Interviewer: What chemical problem does this site on CheY, a bacterial chemotaxis protein, or a CheY-like receiver domain, pose?

Designer: Exposed phenylalanines and leucines lie among charged and polar side chains, so our 69-residue helical minibinder faces a surface that is partly oily and partly hydrated. All structures and outcomes here are computed by comparing predicted interfaces, not measured.

Interviewer: The target sequence is: MKKKLNCILLVDDDDDCNFFHKRLFKQMDCVEKVEIATDGQEALDFLISTNDGKHPQPQIILLDINMPVMNGWEFLDEYEKLEASQKAEILLVMLTTSLNPDDRERAKSHSSVGYFQNKLLQEEQFLELLKVHFPDYF

The starting binder, our first parent sequence, is: SVSDEEVRSTVAALARVVDRFFDAGEKKEAVEVAESYLTLFAKDMGGSAEYQRLAGELREDARRRAAQQ

The predicted pose of the binder on its target:
Amino acid sequence: MKKKLNCILLVDDDDDCNFFHKRLFKQMDCVEKVEIATDGQEALDFLISTNDGKHPQPQIILLDINMPVMNGWEFLDEYEKLEASQKAEILLVMLTTSLNPDDRERAKSHSSVGYFQNKLLQEEQFLELLKVHFPDYF
Amino acid sequence: SVSDEEVRSTVAALARVVDRFFDAGEKKEAVEVAESYLTLFAKDMGGSAEYQRLAGELREDARRRAAQQ
Repeated sequence: MKKKLNCILLVDDDDDCNFFHKRLFKQMDCVEKVEIATDGQEALDFLISTNDGKHPQPQIILLDINMPVMNGWEFLDEYEKLEASQKAEILLVMLTTSLNPDDRERAKSHSSVGYFQNKLLQEEQFLELLKVHFPDYF
Repeated sequence: SVSDEEVRSTVAALARVVDRFFDAGEKKEAVEVAESYLTLFAKDMGGSAEYQRLAGELREDARRRAAQQ
């Protein structure tokens, strides 16, 4: 890539998945900074925070639905209420299984959800997503 | 320059994640995830004999488990 993303936010309480996603992004050399929130409330607090009057505004959010405290559905409901300056360019819902069509239909009802993926991104699929949404970075 | 301990820890973490895919009944995805991430780690760790051994064992085990029912 000619240019890196500035920030990806991982919203996931699974240390192994967070480790692998950080390793994937490092190897792809695709982003300057990876932030981690381990529940929906931590993610919201990060998104609404300010530094010199600006929100962090990660370009991509990877959201695990099955989290304690505030689950991904509760997070999505609050995320939809945020201002555009607080939202990411792309939000991916990460499902731990592909067998629950109700979860897919529920995710589709949220206009902010761009993609549904099996838990753990694979390099080829993620690279294609980057080329579609950030073509000027290549 | 990657230590054997870092190699062992990395492959063990991948094995744990692969186990979760198998436990969820996602056999094809378990194999795909294992292959994808072992290929990724080979970029840094492929020169390690320890990595080649552990990666080979994980790959074989994943394929064997996916073939069983």

Binder A13, in helix 1, rests against target F20. Tell me if A13I compromises binding.

Designer: Yes, predicted binding is severely compromised, and the mutant has no reliable placement on the target. A branched side chain probably needs more room than this spot offers.

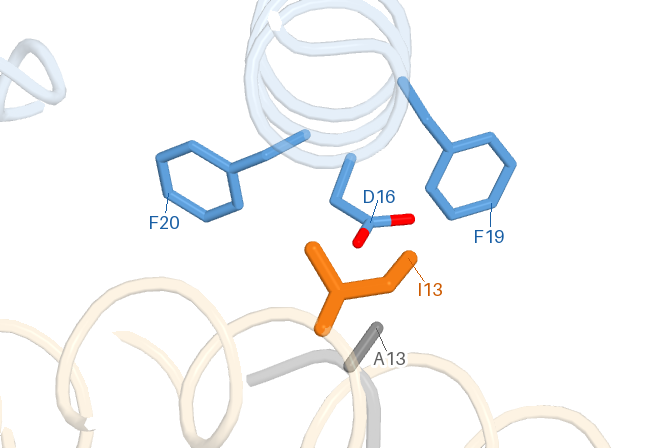
A13I near target D16, F19 and F20, with the old side chain gray, the new one orange and target residues blue. Only one of the repeated predictions is pictured each time, with dashes for its possible hydrogen bonds; the text follows the consensus of the predictions, so the two can differ.

Interviewer: Next door, binder L14 also touches target F20. Would the binder bind better or worse after L14S?

Designer: Worse, the prediction says, with the binding geometry left uncertain. Small, polar serine presumably cannot cover the aromatic ring as leucine does.

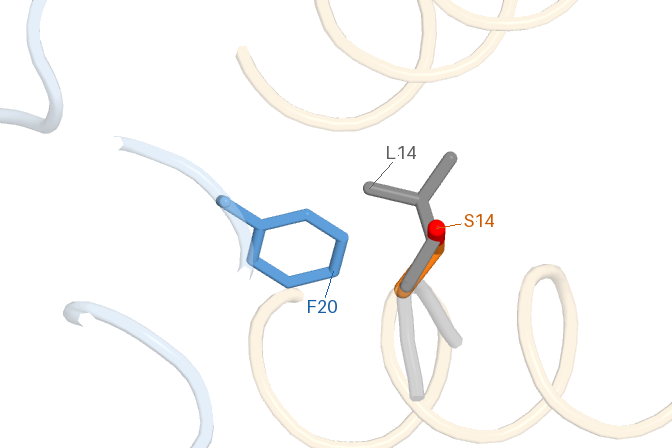
L14S beside target F20.

Interviewer: Binder V17 lies against target D16 and F20. Does V17L improve binding, or is it a liability?

Designer: Neither; it's predicted to be neutral. Leucine keeps both contacts and reaches target L120, so an extra carbon seems to fit without bringing an advantage. Valine stays.

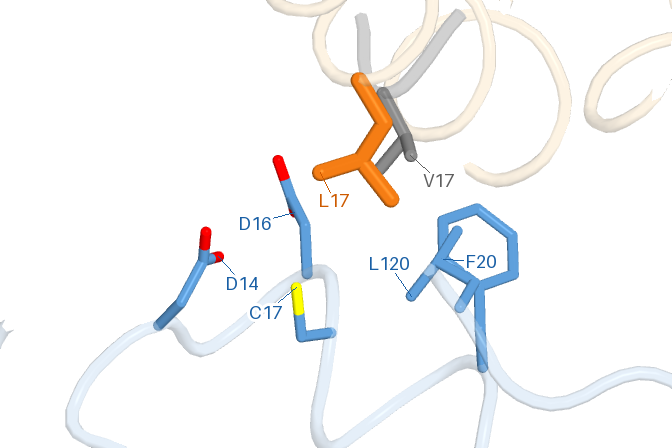
V17L with target D16, F20 and L120.

Interviewer: In helix 2, binder L40 meets target L24 and Q27, while binder M45 grazes target R23. How would L40Y with M45Y change the interaction?

Designer: It would be expected to weaken it, and no dependable arrangement emerges. Two bulky phenol rings may be hard to accommodate, but I can't blame either change alone.

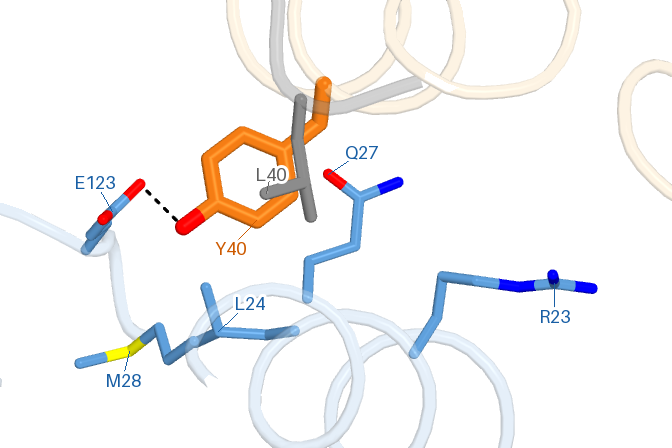
L40Y among target R23, L24, Q27 and E123.

Interviewer: Another mutant replaces that leucine and also binder V33, which skims target L120 and Q122. Statement: V33N with L40W would impair recognition. True?

Designer: Not true; modelled recognition stays steady. Binder N33 hydrogen-bonds to target Q122 and the backbone of K119 and L120. Binder W40 covers target R23, L24 and Q27 and hydrogen-bonds to E123. The added contacts yield no net gain, perhaps because burying polar groups costs them their water. Neither change is kept.

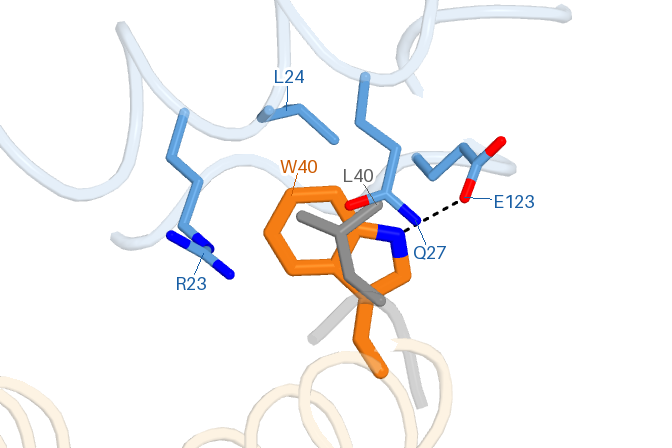
L40W among target R23, L24, Q27 and E123.

Interviewer: Binder Y37 nestles against target F20 and L120 and hydrogen-bonds to the L121 backbone. Binder E32 just brushes target Q122. Tell me if E32D with Y37D compromises binding.

Designer: Yes, heavily, according to the prediction, which settles on no credible complex. I suspect the swap of an aromatic ring for a short, charged group on a hydrophobic patch, though the two changes aren't separated.

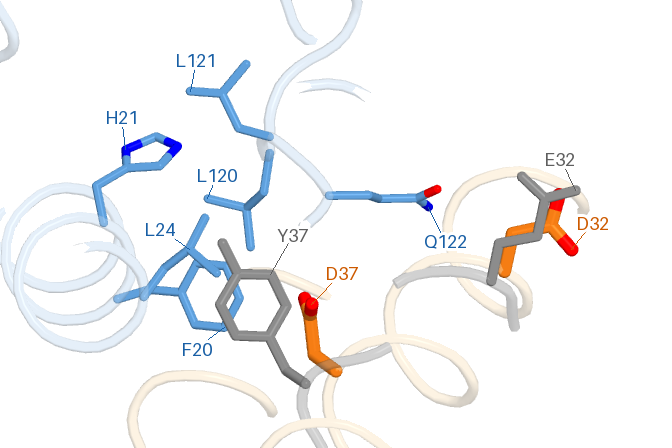
Y37D and E32D with target F20, L120, L121 and Q122.

Interviewer: Binder S36 sits against target Q122. Better or worse binding after S36L?

Designer: Worse, as computed, and the mutant's position becomes doubtful. Leucine may be too large or too greasy for this polar stretch of the target.

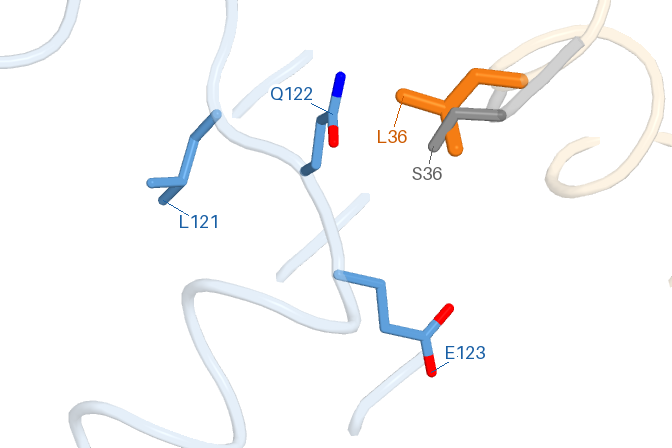
S36L near target L121, Q122 and E123.

Interviewer: Return to binder E32 and its faint contact with target Q122. Does E32S improve binding, or is it a liability?

Designer: It greatly improves predicted binding. Serine hydrogen-bonds to target Q122, while binder E26 gains contact with target S98, and binder E29 touches and hydrogen-bonds to target N118. The short, neutral side chain plausibly lets this region settle against the target's loops. E32S enters the parent sequence.

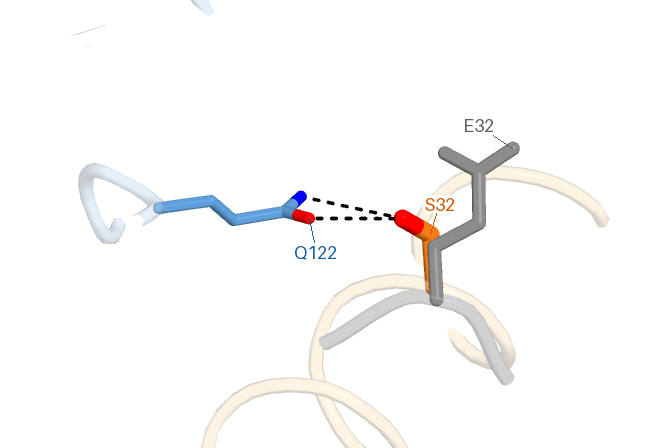
E32S beside target Q122.

Interviewer: How would L14I, at the binder leucine touching target F20, change the interaction?

Designer: It would weaken it, in the model. Isoleucine still meets that ring, but binder Y37 loses its packing against target L121, and binder E29 its hydrogen bond to target Q122. Binder E26 trades packing against target S98 for a bond to its backbone. Branching nearer the main chain may shift how the helices sit.

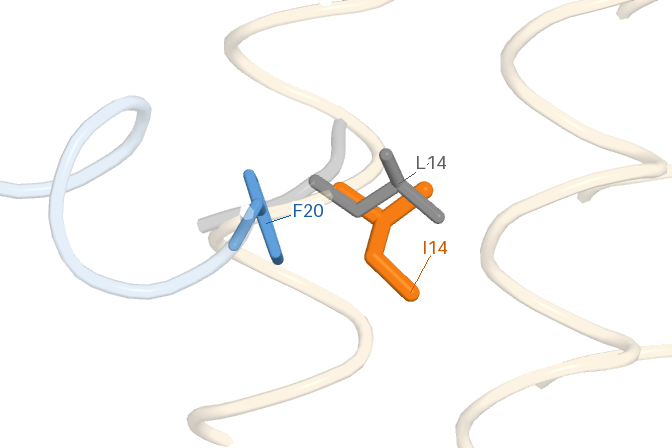
L14I beside target F20.

Interviewer: Binder E29 hydrogen-bonds to target N118 and Q122. Statement: E29D would impair recognition. True?

Designer: Not true; predicted recognition is about the same. The shorter aspartate holds on to target N118 and lets go of Q122, suggesting that the second bond matters little. The parent sequence keeps glutamate.

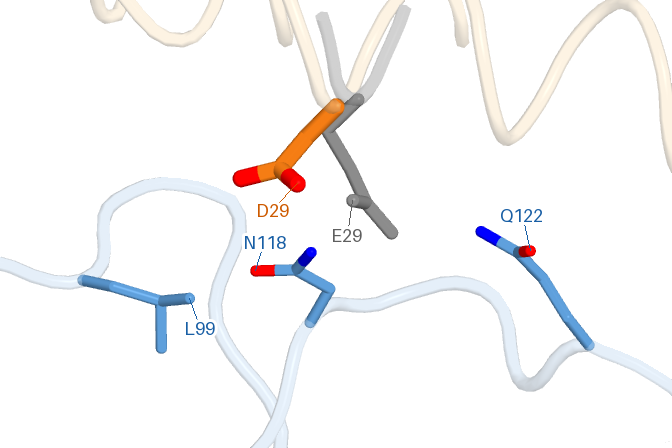
E29D with target L99, N118 and Q122.

Interviewer: Binder F41, in helix 2, presses on target F19, F20 and R23. Tell me if F41Y compromises binding.

Designer: Yes, the computed loss is large, leaving no trustworthy bound structure. Tyrosine adds only a hydroxyl, which may crowd its neighbours or be buried without a partner.

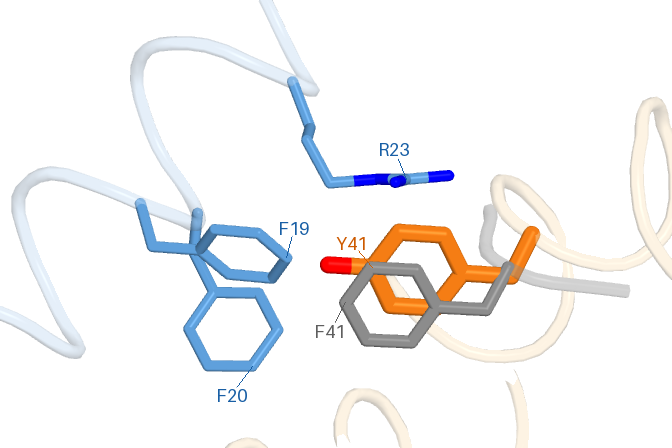
F41Y against target F19, F20 and R23.

Interviewer: Binder R20, in helix 1, forms a salt bridge with target D14. Would binding be better or worse after R20M?

Designer: Far worse, by prediction, with no convincing fit. Methionine offers neither a charge nor a hydrogen-bond donor, so the target's carboxylate probably goes unsatisfied.

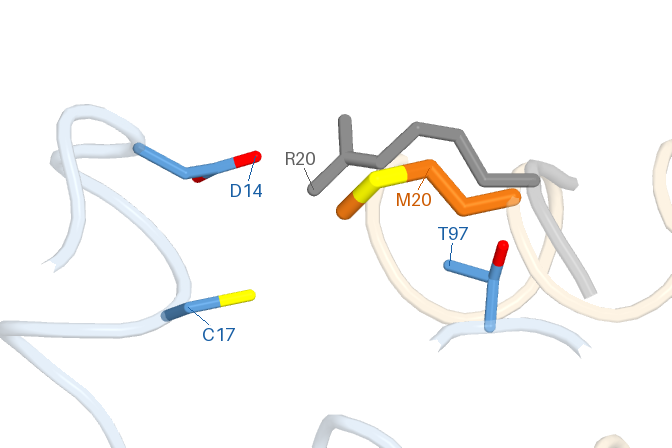
R20M near target D14, C17 and T97.

Interviewer: R20Q replaces the same salt-bridging arginine. Does it improve binding, or is it a liability?

Designer: It improves modelled binding. Glutamine hydrogen-bonds to target D14. Taken with methionine, that suggests the position needs a suitable polar partner for the aspartate, and a positive charge is optional. R20Q joins E32S in the parent sequence.

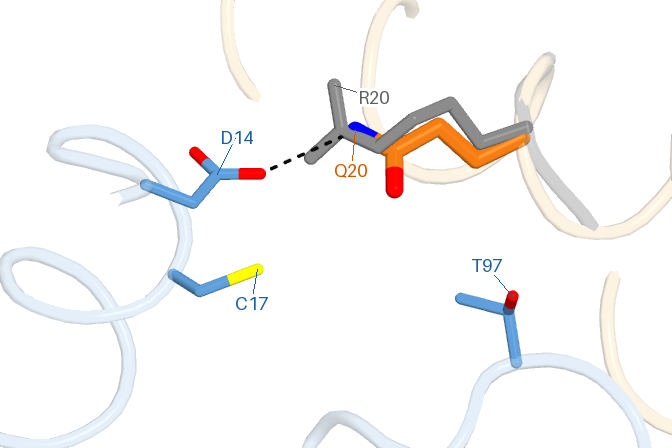
R20Q near target D14, C17 and T97.

Interviewer: Back to binder F41, against target F19, F20 and R23. How would F41K change the interaction?

Designer: It is predicted to weaken it sharply, and the mutant cannot be placed with confidence. Lysine would put a positive charge beside two phenyl rings and an arginine, probably an unwelcome setting.

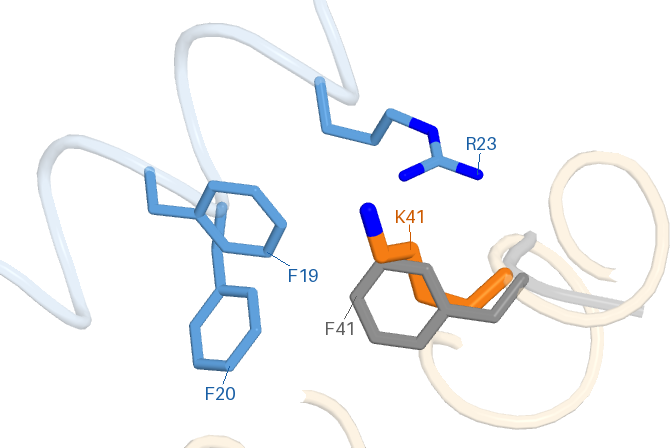
F41K laid onto the parent sequence's pose, with target F19, F20 and R23.

Interviewer: Now take that phenylalanine together with binder E29, which bonds to target N118 and Q122. Statement: E29A with F41L would impair recognition. True?

Designer: Not true; recognition is predicted to improve. Alanine gives up both hydrogen bonds and hardly reaches target N118, while leucine retains target F20 and R23. Binder T10 picks up target F19 and F20, and target D16 exchanges contact with binder A13 for binder V17. A smaller hydrophobe may let helix 1 reseat, but neither change can take sole credit. Both enter the parent sequence.

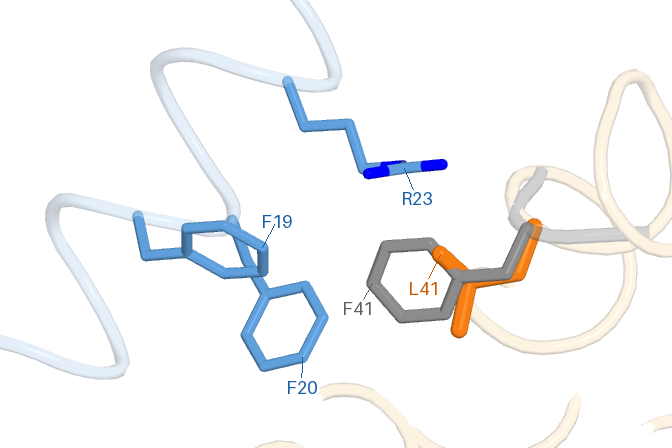
F41L with target F19, F20 and R23.

Interviewer: Binder A13 still rests on target F20. Tell me if A13W compromises binding.

Designer: Yes, expected binding falls steeply, and no clear docking remains. Isoleucine and tryptophan both fare badly here, which points to a space too tight for bulky side chains.

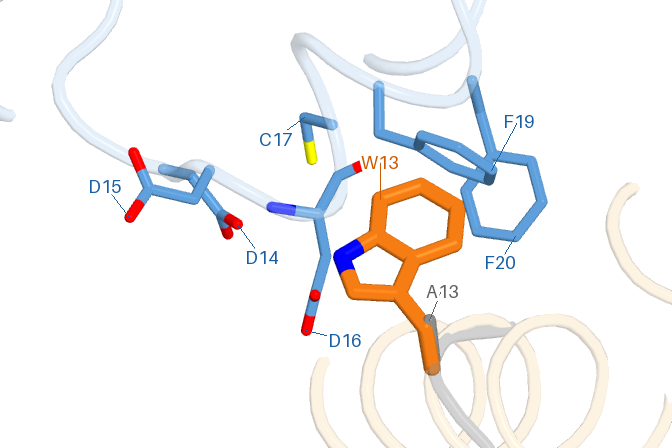
A13W laid onto the parent sequence's pose, near target D16, F19 and F20.

Interviewer: Binder L40 touches target L24 and Q27, with a backbone hydrogen bond to the latter. Better or worse after L40Q?

Designer: Much worse, as modelled. The backbone bond survives, but the side-chain packing disappears, as does contact between binder K43 and target Q27. Nonpolar coverage seems important here. Tryptophan supplied it in a neutral pair of changes, though the weaker tyrosine pair cautions that a ring may not suffice.

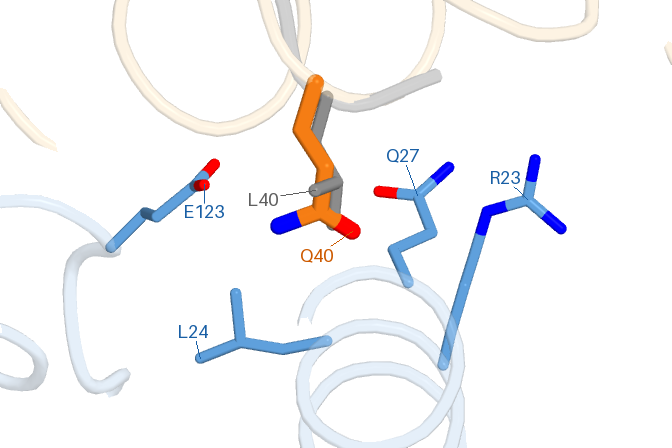
L40Q among target R23, L24, Q27 and E123.

Interviewer: Binder M45 scarcely meets target R23, and binder Y51, in helix 3, has no consistent target contact. Does M45W with Y51F improve binding, or is it a liability?

Designer: Neither; the computed effect is neutral. Tryptophan lies against target R23, and binder A13 regains target D16. However, binder L40 loses its backbone bond to target Q27, and binder L41 leaves target F20. Gains and losses may cancel, and neither change is carried forward.

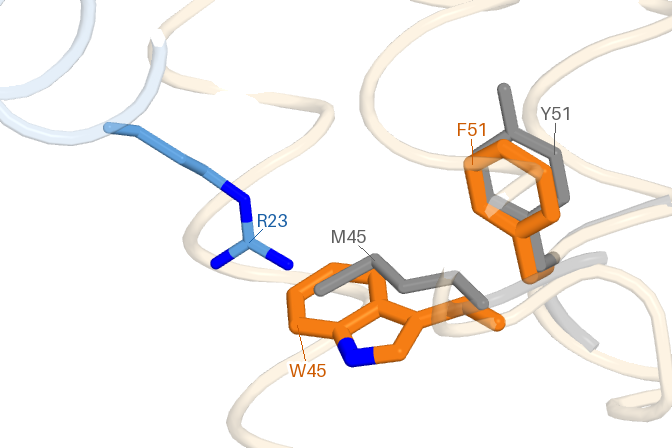
M45W and Y51F, shown with target R23.

Interviewer: Binder D44, in helix 2, makes a salt bridge with target R23. How would D44Q change the interaction?

Designer: It would weaken it greatly, the prediction indicates. Glutamine still hydrogen-bonds to the arginine, so the negative charge itself appears to matter here, although the longer side chain could also contribute.

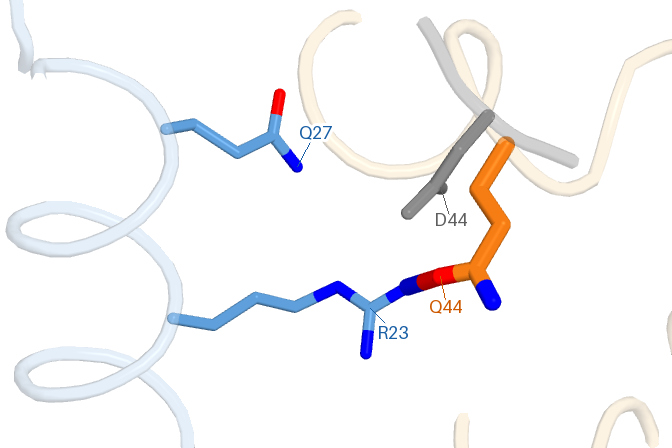
D44Q with target R23 and Q27.

Interviewer: Which design comes out best overall?

Designer: The one carrying R20Q, E29A, E32S and F41L, whose predicted interface is confident and far better than the starting one. Its sequence is: SVSDEEVRSTVAALARVVDQFFDAGEKKAAVSVAESYLTLLAKDMGGSAEYQRLAGELREDARRRAAQQ

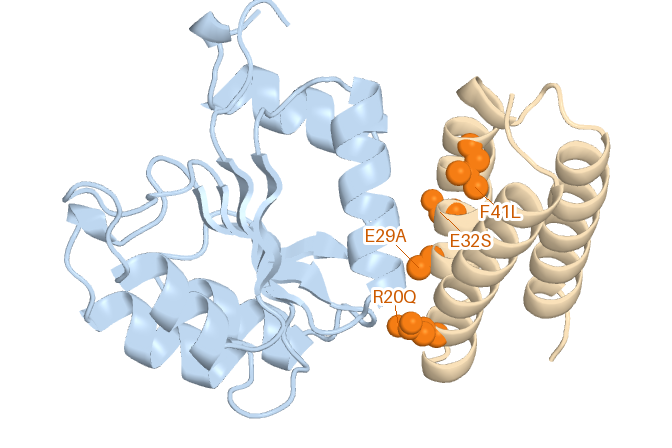
The final complex, with the target pale blue, the binder pale orange and side chains that differ from the start as orange spheres.

Interviewer: So what does this target want from a binder?

Designer: The predictions favor a closely fitted hydrophobic cluster around target F20. On the binder, that means tiny alanine at 13, leucine at 14, valine or leucine at 17, and a nonpolar residue at 41, leucine in the best design. Binder Y37 links this cluster to the target's L121 backbone, and binder L40 extends the coverage to target L24 and Q27.

Around the edge, they favor matched polar partners: binder Q20 for target D14, serines at binder 32 and 36 beside target Q122, and negatively charged binder D44 for target R23. Binder position 29 looks forgiving. They disfavor bulk at binder 13, serine or isoleucine at 14, methionine at 20, leucine at 36, glutamine at 40 or 44, a hydroxyl or positive charge at 41, and probably an acid in place of the ring at 37.